The binder covered a mostly helical surface, mixing nonpolar, polar and charged side chains, on a DUF2188 domain-containing protein from Bradyrhizobium sediminis. All structures and binding effects described here came from computation rather than experiment.

Target sequence: MSIRRDTWYVAFRHPNGLPEAYARASRTFATELEAKQFAAERLVDGCDDVTAGTLNPHQPKRIIGSSQLPRWLGIDK

Starting binder, a 115-residue nanobody (VHH): QVQLQESGGGLVQAGGSLRLSCAASGSIEWVSIWTWYRQAPGKQREWVATMRNTGPPSYASSVEGRFTLSRDNAKNTVYLQMNSLKPEDTAVYYCNLRQVSGDYWGQGTQVTVSS

Predicted complex (target, then binder):
């Protein structure tokens, strides 16, 4: 049995304080590139508290906090 | 900085077609969101279509099926193909580019659809 596995996540908060059902959201991705693209679009949309990282069984383990996101995306000053 | 230049507007009879272009110059980021808006005299600005880096373009219900948004990354240009034009489509069409660095607008291009 072949199973495609998402090994990256991006978590974020919608910018306009949407109803509590949408206060914190996340999506998962199979590749770092897909995660980067999604995270960057969240920043462009004005989302808050955007973070990313890896999921098992991805190695090495990575956690990218909000303050580290610009460097991870290659868009820091 | 980024500068946007719209082109392709003009006068066309109902049922006709136009292709609008929006060309960007300057510091273009690898992630960007392109949006077309339009504004008719005396009306509020209306969203028309958006293209993101991922997923298909999205369209306002009033233009879906008639307008097609596409992009040429080599030229940093997006196109709005407008088919089956109606008098109601008459407006100034504005291109918007959103990047992490900022929110940029073109000067607009006039589209006039005569009956």
């Amino acid at each position: 049995m072949s199973i495609r596995r998402d090994t990256w996540y991006v978590a974020f908060r919608h910018p306009n304080g949407l109803p509590e059902a949408y206060a914190r959201a996340s999506r998962t991705f199979a590749t770092e590139l897909e995660a980067k693209q999604f995270a960057a679009e969240r920043l462009v949309d004005g989302c808050d508290d955007v973070t990313a990282g890896t999921l098992n069984p991805h190695q090495p383990k990575r956690i990218i906090g909000s303050s580290q996101l610009p460097r991870w995306l290659g868009i820091d000053k | 900085q980024v500068q946007l230049q719209e082109s392709g507007g003009g006068l066309v009879q109902a049922g006709g077609s136009l292709r609008l272009s929006c060309a960007a110059s300057g510091s273009i980021e690898w992630v960007s969101i392109w949006t077309w808006y339009r504004q008719a005299p005396g009306k509020q600005r209306e969203w028309v279509a958006t293209m993101r880096n991922t997923g298909p373009p999205s369209y306002a219900s009033s233009v879906e099926g008639r307008f097609t948004l596409s992009r040429d990354n080599a030229k940093n240009t997006v196109y709005l193909q407008m088919n089956s034009l109606k008098p109601e489509d008459t407006a100034v069409y504005y291109c918007n580019l959103r990047q992490v660095s900022g929110d940029y607008w073109g000067q607009g291009t006039q589209v006039t659809v005569s009956s």

Numbering was sequential along each chain, not by an antibody scheme. Each mutant of the binder was built from, and compared with, the best design so far, called the template.

## Mutant 1

S101->R changed CDR3 of the starting design, which had no reliable pose from which to read contacts. The substitution strengthened the predicted interaction, and this mutant became the template. R101 lay against target D76, where a long, positive side chain plausibly suited the acidic surroundings.

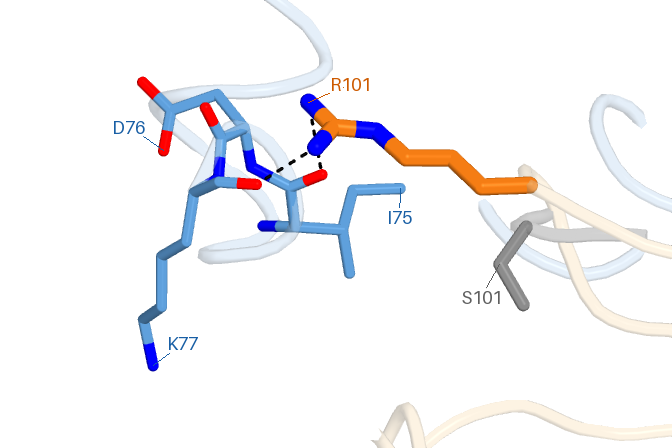
Close-up of S101->R near target I75, D76 and K77, with the old side chain gray, the new one orange and target residues blue. The close-ups each come from a single predicted structure, whose polar contacts are dashed; a bond that most other predictions lack is treated as absent in the text.

## Mutant 2

I33->V/R52->T/V100->Y altered all three CDRs. Binder I33 had touched target V44, R52 had formed salt bridges with E41 and D45, and V100 had contacted L43 and I75. The variant was predicted to bind far worse and was dropped. No reliable pose emerged. Losing the salt bridges was a plausible cause, though not an isolated one.

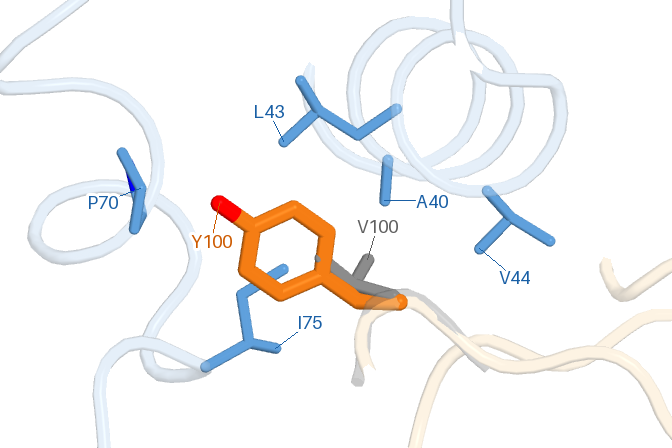
V100->Y beside target L43, V44 and I75.

## Mutant 3

R52->D reversed the CDR2 charge that paired with target E41 and D45. With it, the binder ranked far below the template in predicted binding. It could not be placed confidently, probably because aspartate would repel the carboxylates that arginine had attracted.

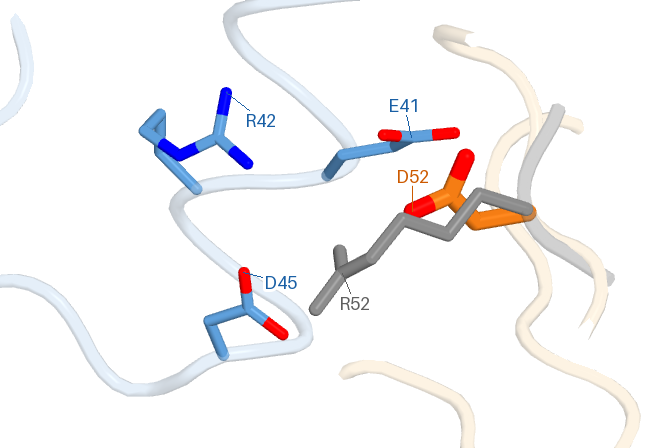
R52->D beside target E41, R42 and D45.

## Mutant 4

V100->F enlarged the side chain resting on target L43 and I75. Predicted binding was neither stronger nor weaker, so the template stood. F100 additionally reached target A40 and V44, and binder T54 hydrogen-bonded to E41. However, binder R52 lost its E41 salt bridge and W30 its hydrogen bond to the L73 backbone, perhaps offsetting the gains.

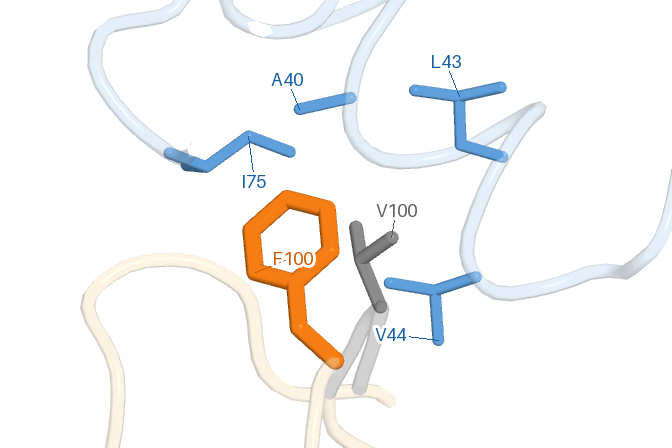
V100->F among target A40, L43, V44 and I75.

## Mutant 5

S32->V/G55->A/V100->Y changed two residues without steady target contacts, along with the valine on target L43 and I75. The variant was kept as the new template, with better predicted binding. Y100 had the same partners, and V32 and A55 stayed off the target. CDR1 contacts shifted toward target L33, Q37 and E41 and away from A40 and L73. The loops may have settled differently, but no single substitution could be credited.

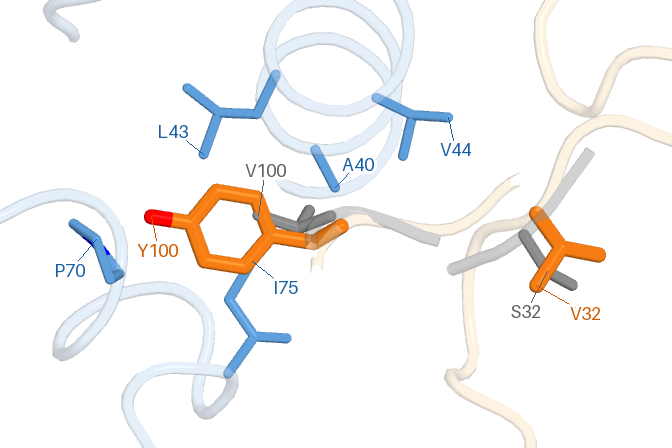
V100->Y and S32->V, with target L43, V44 and I75.

## Mutant 6

I33->L/R52->Y/Y100->A replaced the isoleucine on target E41 and V44, the salt-bridging arginine, and the tyrosine on L43 and I75. The binder fell far below the template in predicted binding. Its pose was unresolved. Removing both a positive charge and a large ring probably contributed.

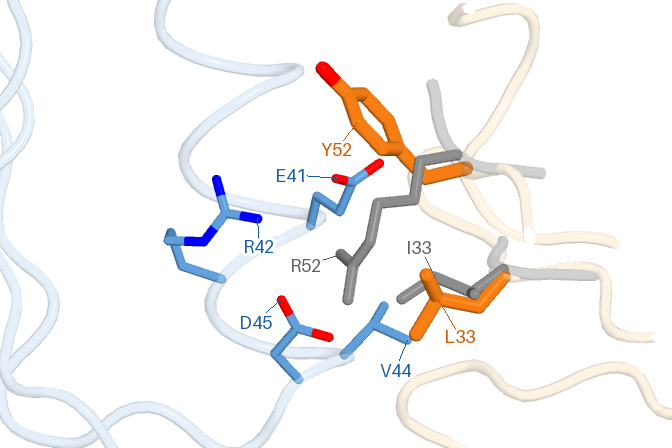
R52->Y and I33->L near target E41, V44 and D45.

## Mutant 7

I33->H/R101->N changed the isoleucine on target E41 and V44 and the arginine that now hydrogen-bonded to the I75 backbone. Relative to the template, the predicted interaction was much weaker. No dependable pose was found. Polar histidine may have suited V44 poorly, or asparagine may have been too short to replace arginine.

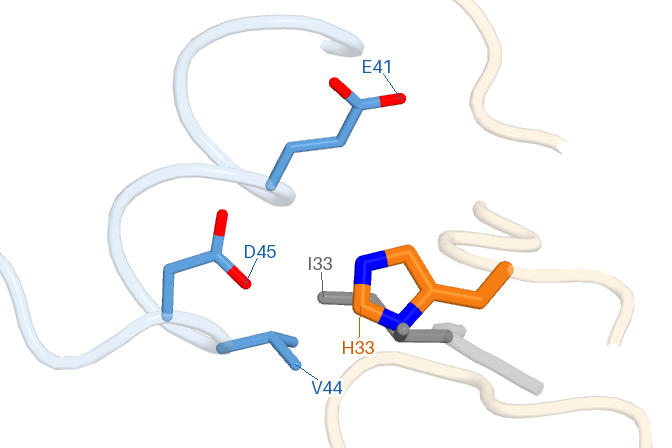
I33->H beside target E41, V44 and D45.

## Mutant 8

Q99->L replaced a CDR3 glutamine that only grazed target V44. The variant was set aside, with worse predicted binding. Leucine likewise only grazed V44, while CDR1 traded contacts on target L33, Q37 and E41 for others on A40, L73 and I75. These changes did not clearly explain the decline.

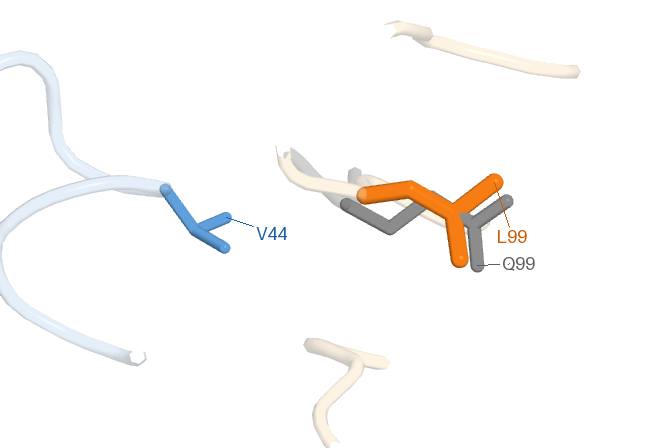
Q99->L next to target V44.

## Mutant 9

R98->Y/R101->Y replaced two CDR3 arginines. R98 had touched target V44 and hydrogen-bonded to its backbone, and R101 had bonded to the backbone of I75. With both tyrosines, the binder was expected to rank far below the template. It lacked a credible pose, perhaps because rigid rings could not reproduce the bonds made by long, flexible donors.

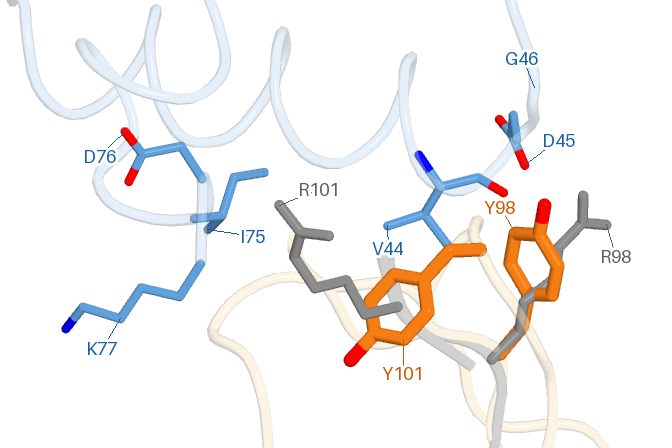
R98->Y and R101->Y near target V44, D45, I75 and D76.

## Mutant 10

N53->V/Y100->W changed a CDR2 asparagine that touched target Q37 and bonded to E41 through its backbone, plus the tyrosine on L43 and I75. The pair strengthened the predicted interaction and was carried forward as the template. V53 preserved the asparagine's contacts, while W100 also reached target P70. Binder E29 gained contact with I75 and W30 regained its L73 hydrogen bond, although V31 left Q37. The larger indole plausibly covered more of the nonpolar patch, but its effect was not separated from that of V53.

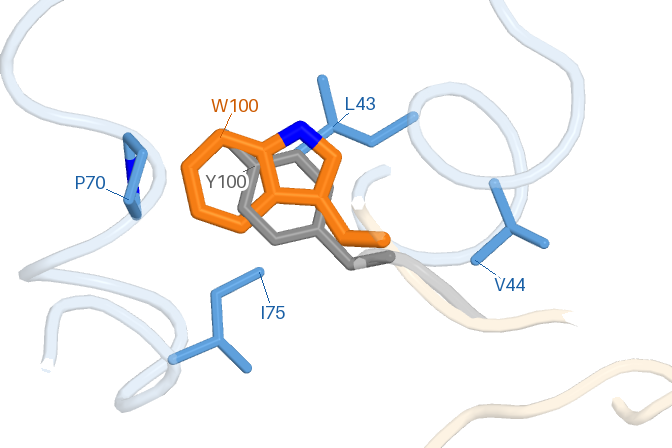
Y100->W among target L43, P70 and I75.

## Mutant 11

W30->P/V53->I replaced the tryptophan that lay on target L33, K36 and Q37 and bonded to the L73 backbone, along with the valine on Q37. The variant showed no real gain or loss in predicted binding and was not adopted. P30 merely brushed target I75, I53 kept the valine's contacts, and binder V31 replaced T54 on Q37. The contacts did not explain why losing the tryptophan was tolerated.

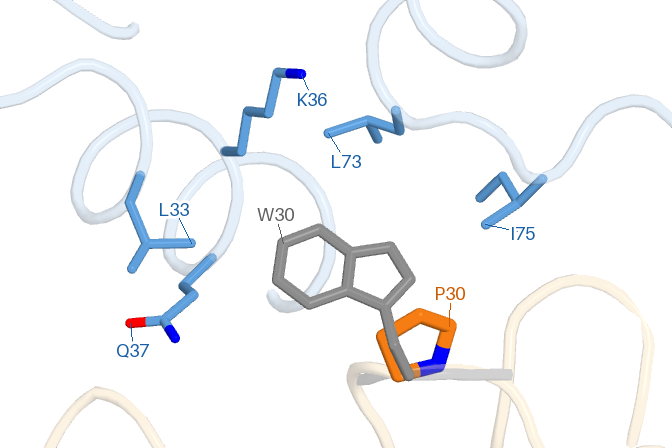
W30->P near target L33, K36, Q37 and L73.

## Mutant 12

V31->K/R98->Y/W100->I changed the valine on target A40 and E41, the arginine on V44, and the tryptophan on L43, P70 and I75. The binder ranked far beneath the template in predicted binding. No trustworthy pose remained. A charge beside A40, a lost hydrogen bond or less bulk at position 100 could each have contributed.

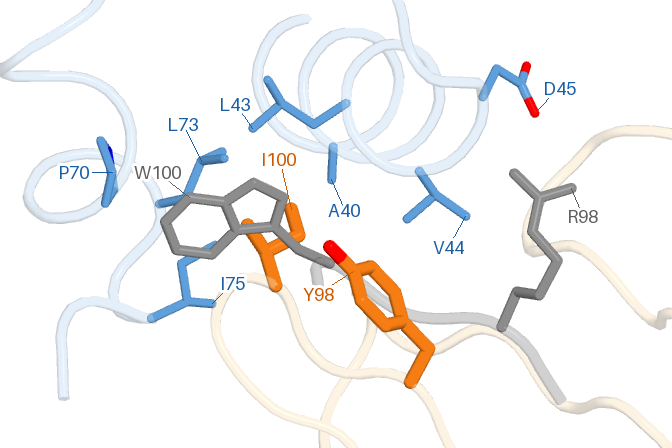
W100->I and R98->Y near target L43, V44, P70 and I75.

## Mutant 13

W30->F/V31->A/V53->N altered the tryptophan on target L33, K36 and Q37, the valine on A40 and E41, and the valine on Q37. Together they made the predicted interaction much weaker. F30 contacted target Q37, A40, L73 and I75 without a hydrogen bond, A31 retained only A40, and binder N53 and T54 both lost Q37. Thinner packing along the helix was a possible cause.

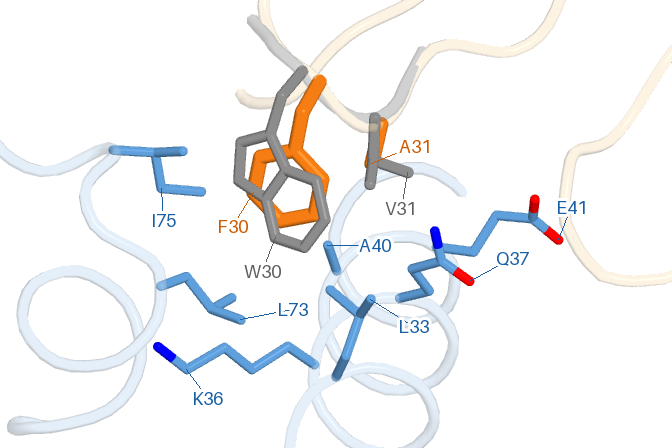
W30->F and V31->A near target Q37, A40, L73 and I75.

## Mutant 14

R52->K kept the positive charge facing target E41 and D45. The variant was rejected, with far worse predicted binding. K52 bridged to D45 but no longer to E41, and CDR1 lost contacts with target L73 and I75. Arginine's broad guanidinium group probably fitted this site better than lysine's amine. The missing bridge alone was an incomplete explanation, since mutant 4 had lost it without penalty.

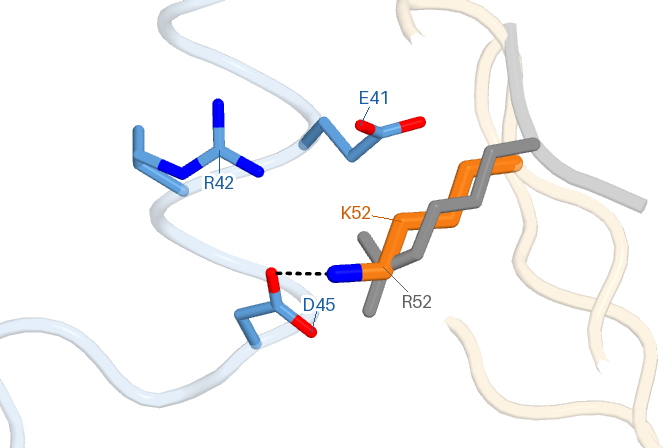
R52->K beside target E41, R42 and D45.

## Mutant 15

R98->N shortened the residue that touched target V44 and bonded to its backbone. With it, the binder ranked below the template in predicted binding. N98 still touched V44 but made no hydrogen bond, and binder E29 lost I75. Asparagine probably lacked the reach to bond to the backbone at this helix end.

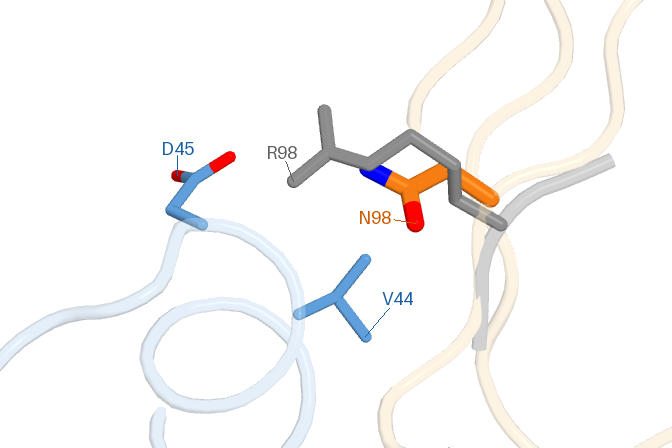
R98->N beside target V44 and D45.

## Mutant 16

W30->Q/R98->F replaced the residues that hydrogen-bonded to the backbones of target L73 and V44, respectively. The predicted interaction was far weaker than the template's. The binder could not be positioned reliably. Phenylalanine cannot donate a side-chain hydrogen bond, which fitted the other results at position 98, although Q30 may also have mattered.

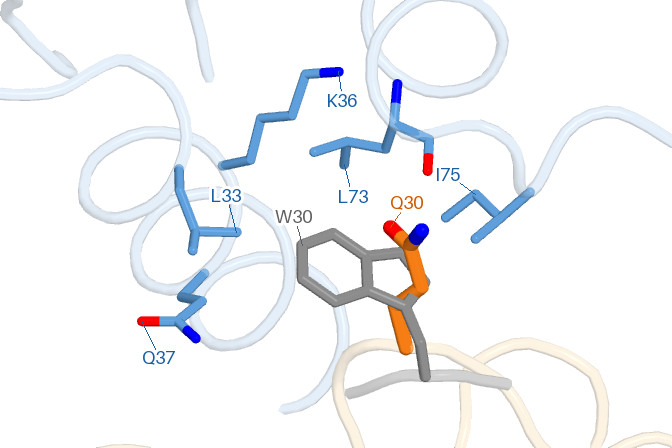
W30->Q near target L33, K36, Q37 and L73.

## Mutant 17

V53->M lengthened the residue that touched target Q37 and bonded to E41 through its backbone. The variant was discarded, with worse predicted binding. M53 kept these contacts. Binder T54 lost target F38, W30 exchanged L33 for A40, and V31 gained V44. The long, flexible side chain may have seated CDR2 less well than compact valine.

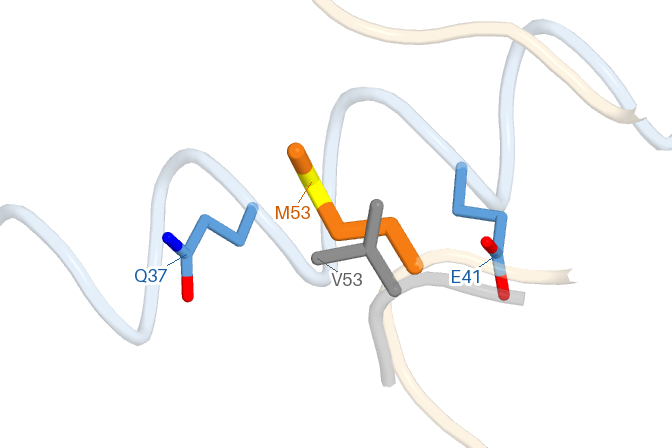
V53->M beside target Q37 and E41.

## Mutant 18

W30->M/V31->E changed the tryptophan on target L33, K36 and Q37 and the valine on A40 and E41. With these, the binder was expected to rank far below the template. M30 had no persistent contact, and E31 touched target Q37 and A40 but not E41. Because mutant 11 had tolerated losing W30, a negative charge near E41 was the likelier cause, though it was not tested alone.

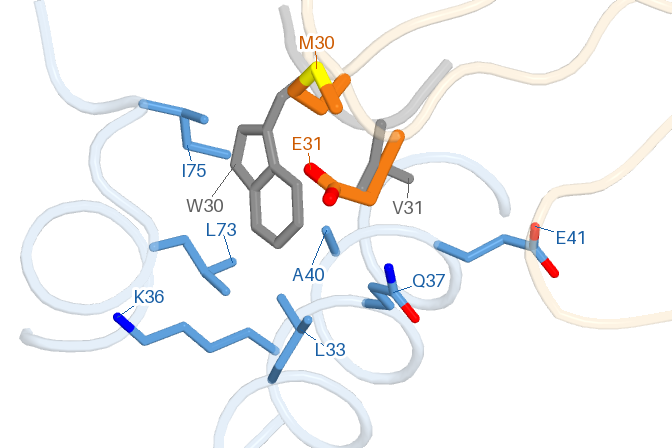
V31->E and W30->M near target Q37, A40 and E41.

## Mutant 19

R52->I put a nonpolar residue in place of the arginine paired with target E41 and D45. It greatly weakened the predicted interaction and was not retained. No convincing pose was obtained, presumably because isoleucine offered the acidic pair neither charge nor hydrogen bonds.

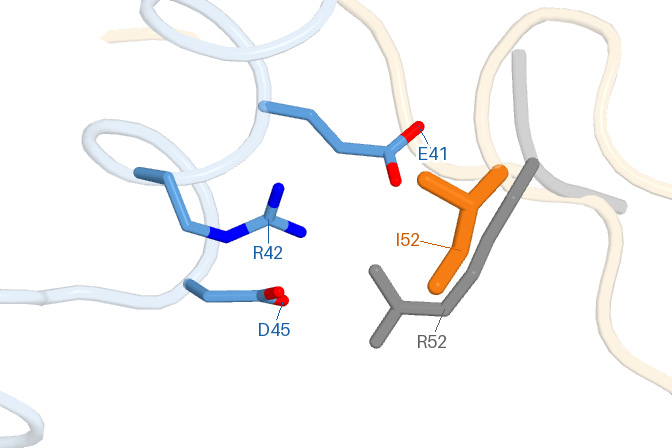
R52->I beside target E41, R42 and D45.

## The best design

Mutant 10 was the best overall, with a confidently modelled interface and far better predicted binding than the start. It carried S32->V/N53->V/G55->A/V100->W/S101->R.

Final sequence: QVQLQESGGGLVQAGGSLRLSCAASGSIEWVVIWTWYRQAPGKQREWVATMRVTAPPSYASSVEGRFTLSRDNAKNTVYLQMNSLKPEDTAVYYCNLRQWRGDYWGQGTQVTVSS

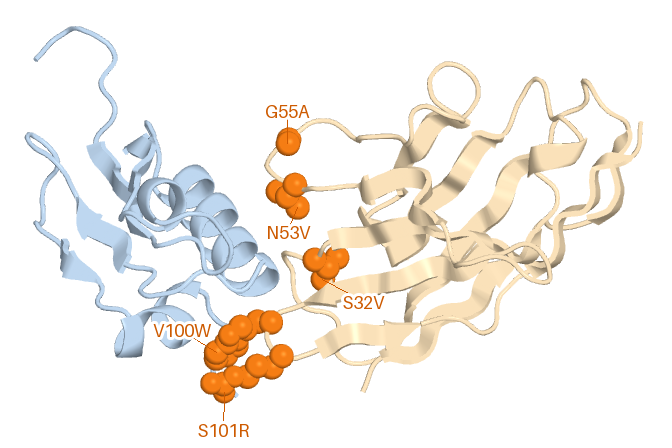
The final complex, with the target pale blue, the binder pale orange and side chains that differ from the start as orange spheres.

## What the predictions favored

The clearest preference was for arginine at binder position 52, facing target E41 and D45, despite the nearby like charge of R42. Even lysine fared far worse. The predictions also favored R98, bonded to the target V44 backbone, and R101, which improved on serine although it had no steady contact in the final model.

The nonpolar patch of target L43, P70 and I75 was best served by tryptophan at binder position 100, introduced alongside V53. Phenylalanine alone brought no gain over valine, so an aromatic ring was not sufficient.

Along the helix from target Q37 to V44, the predictions favored compact, branched side chains at binder positions 31, 33 and 53, with T54 hydrogen-bonding to E41. The evidence for 31 and 33 came only from combined substitutions. Binder W30 made extensive contacts but was replaceable in one combination.

The changes to avoid were replacing R52 or R98, leucine at 99, methionine at 53 and, less certainly, a charged residue at 31.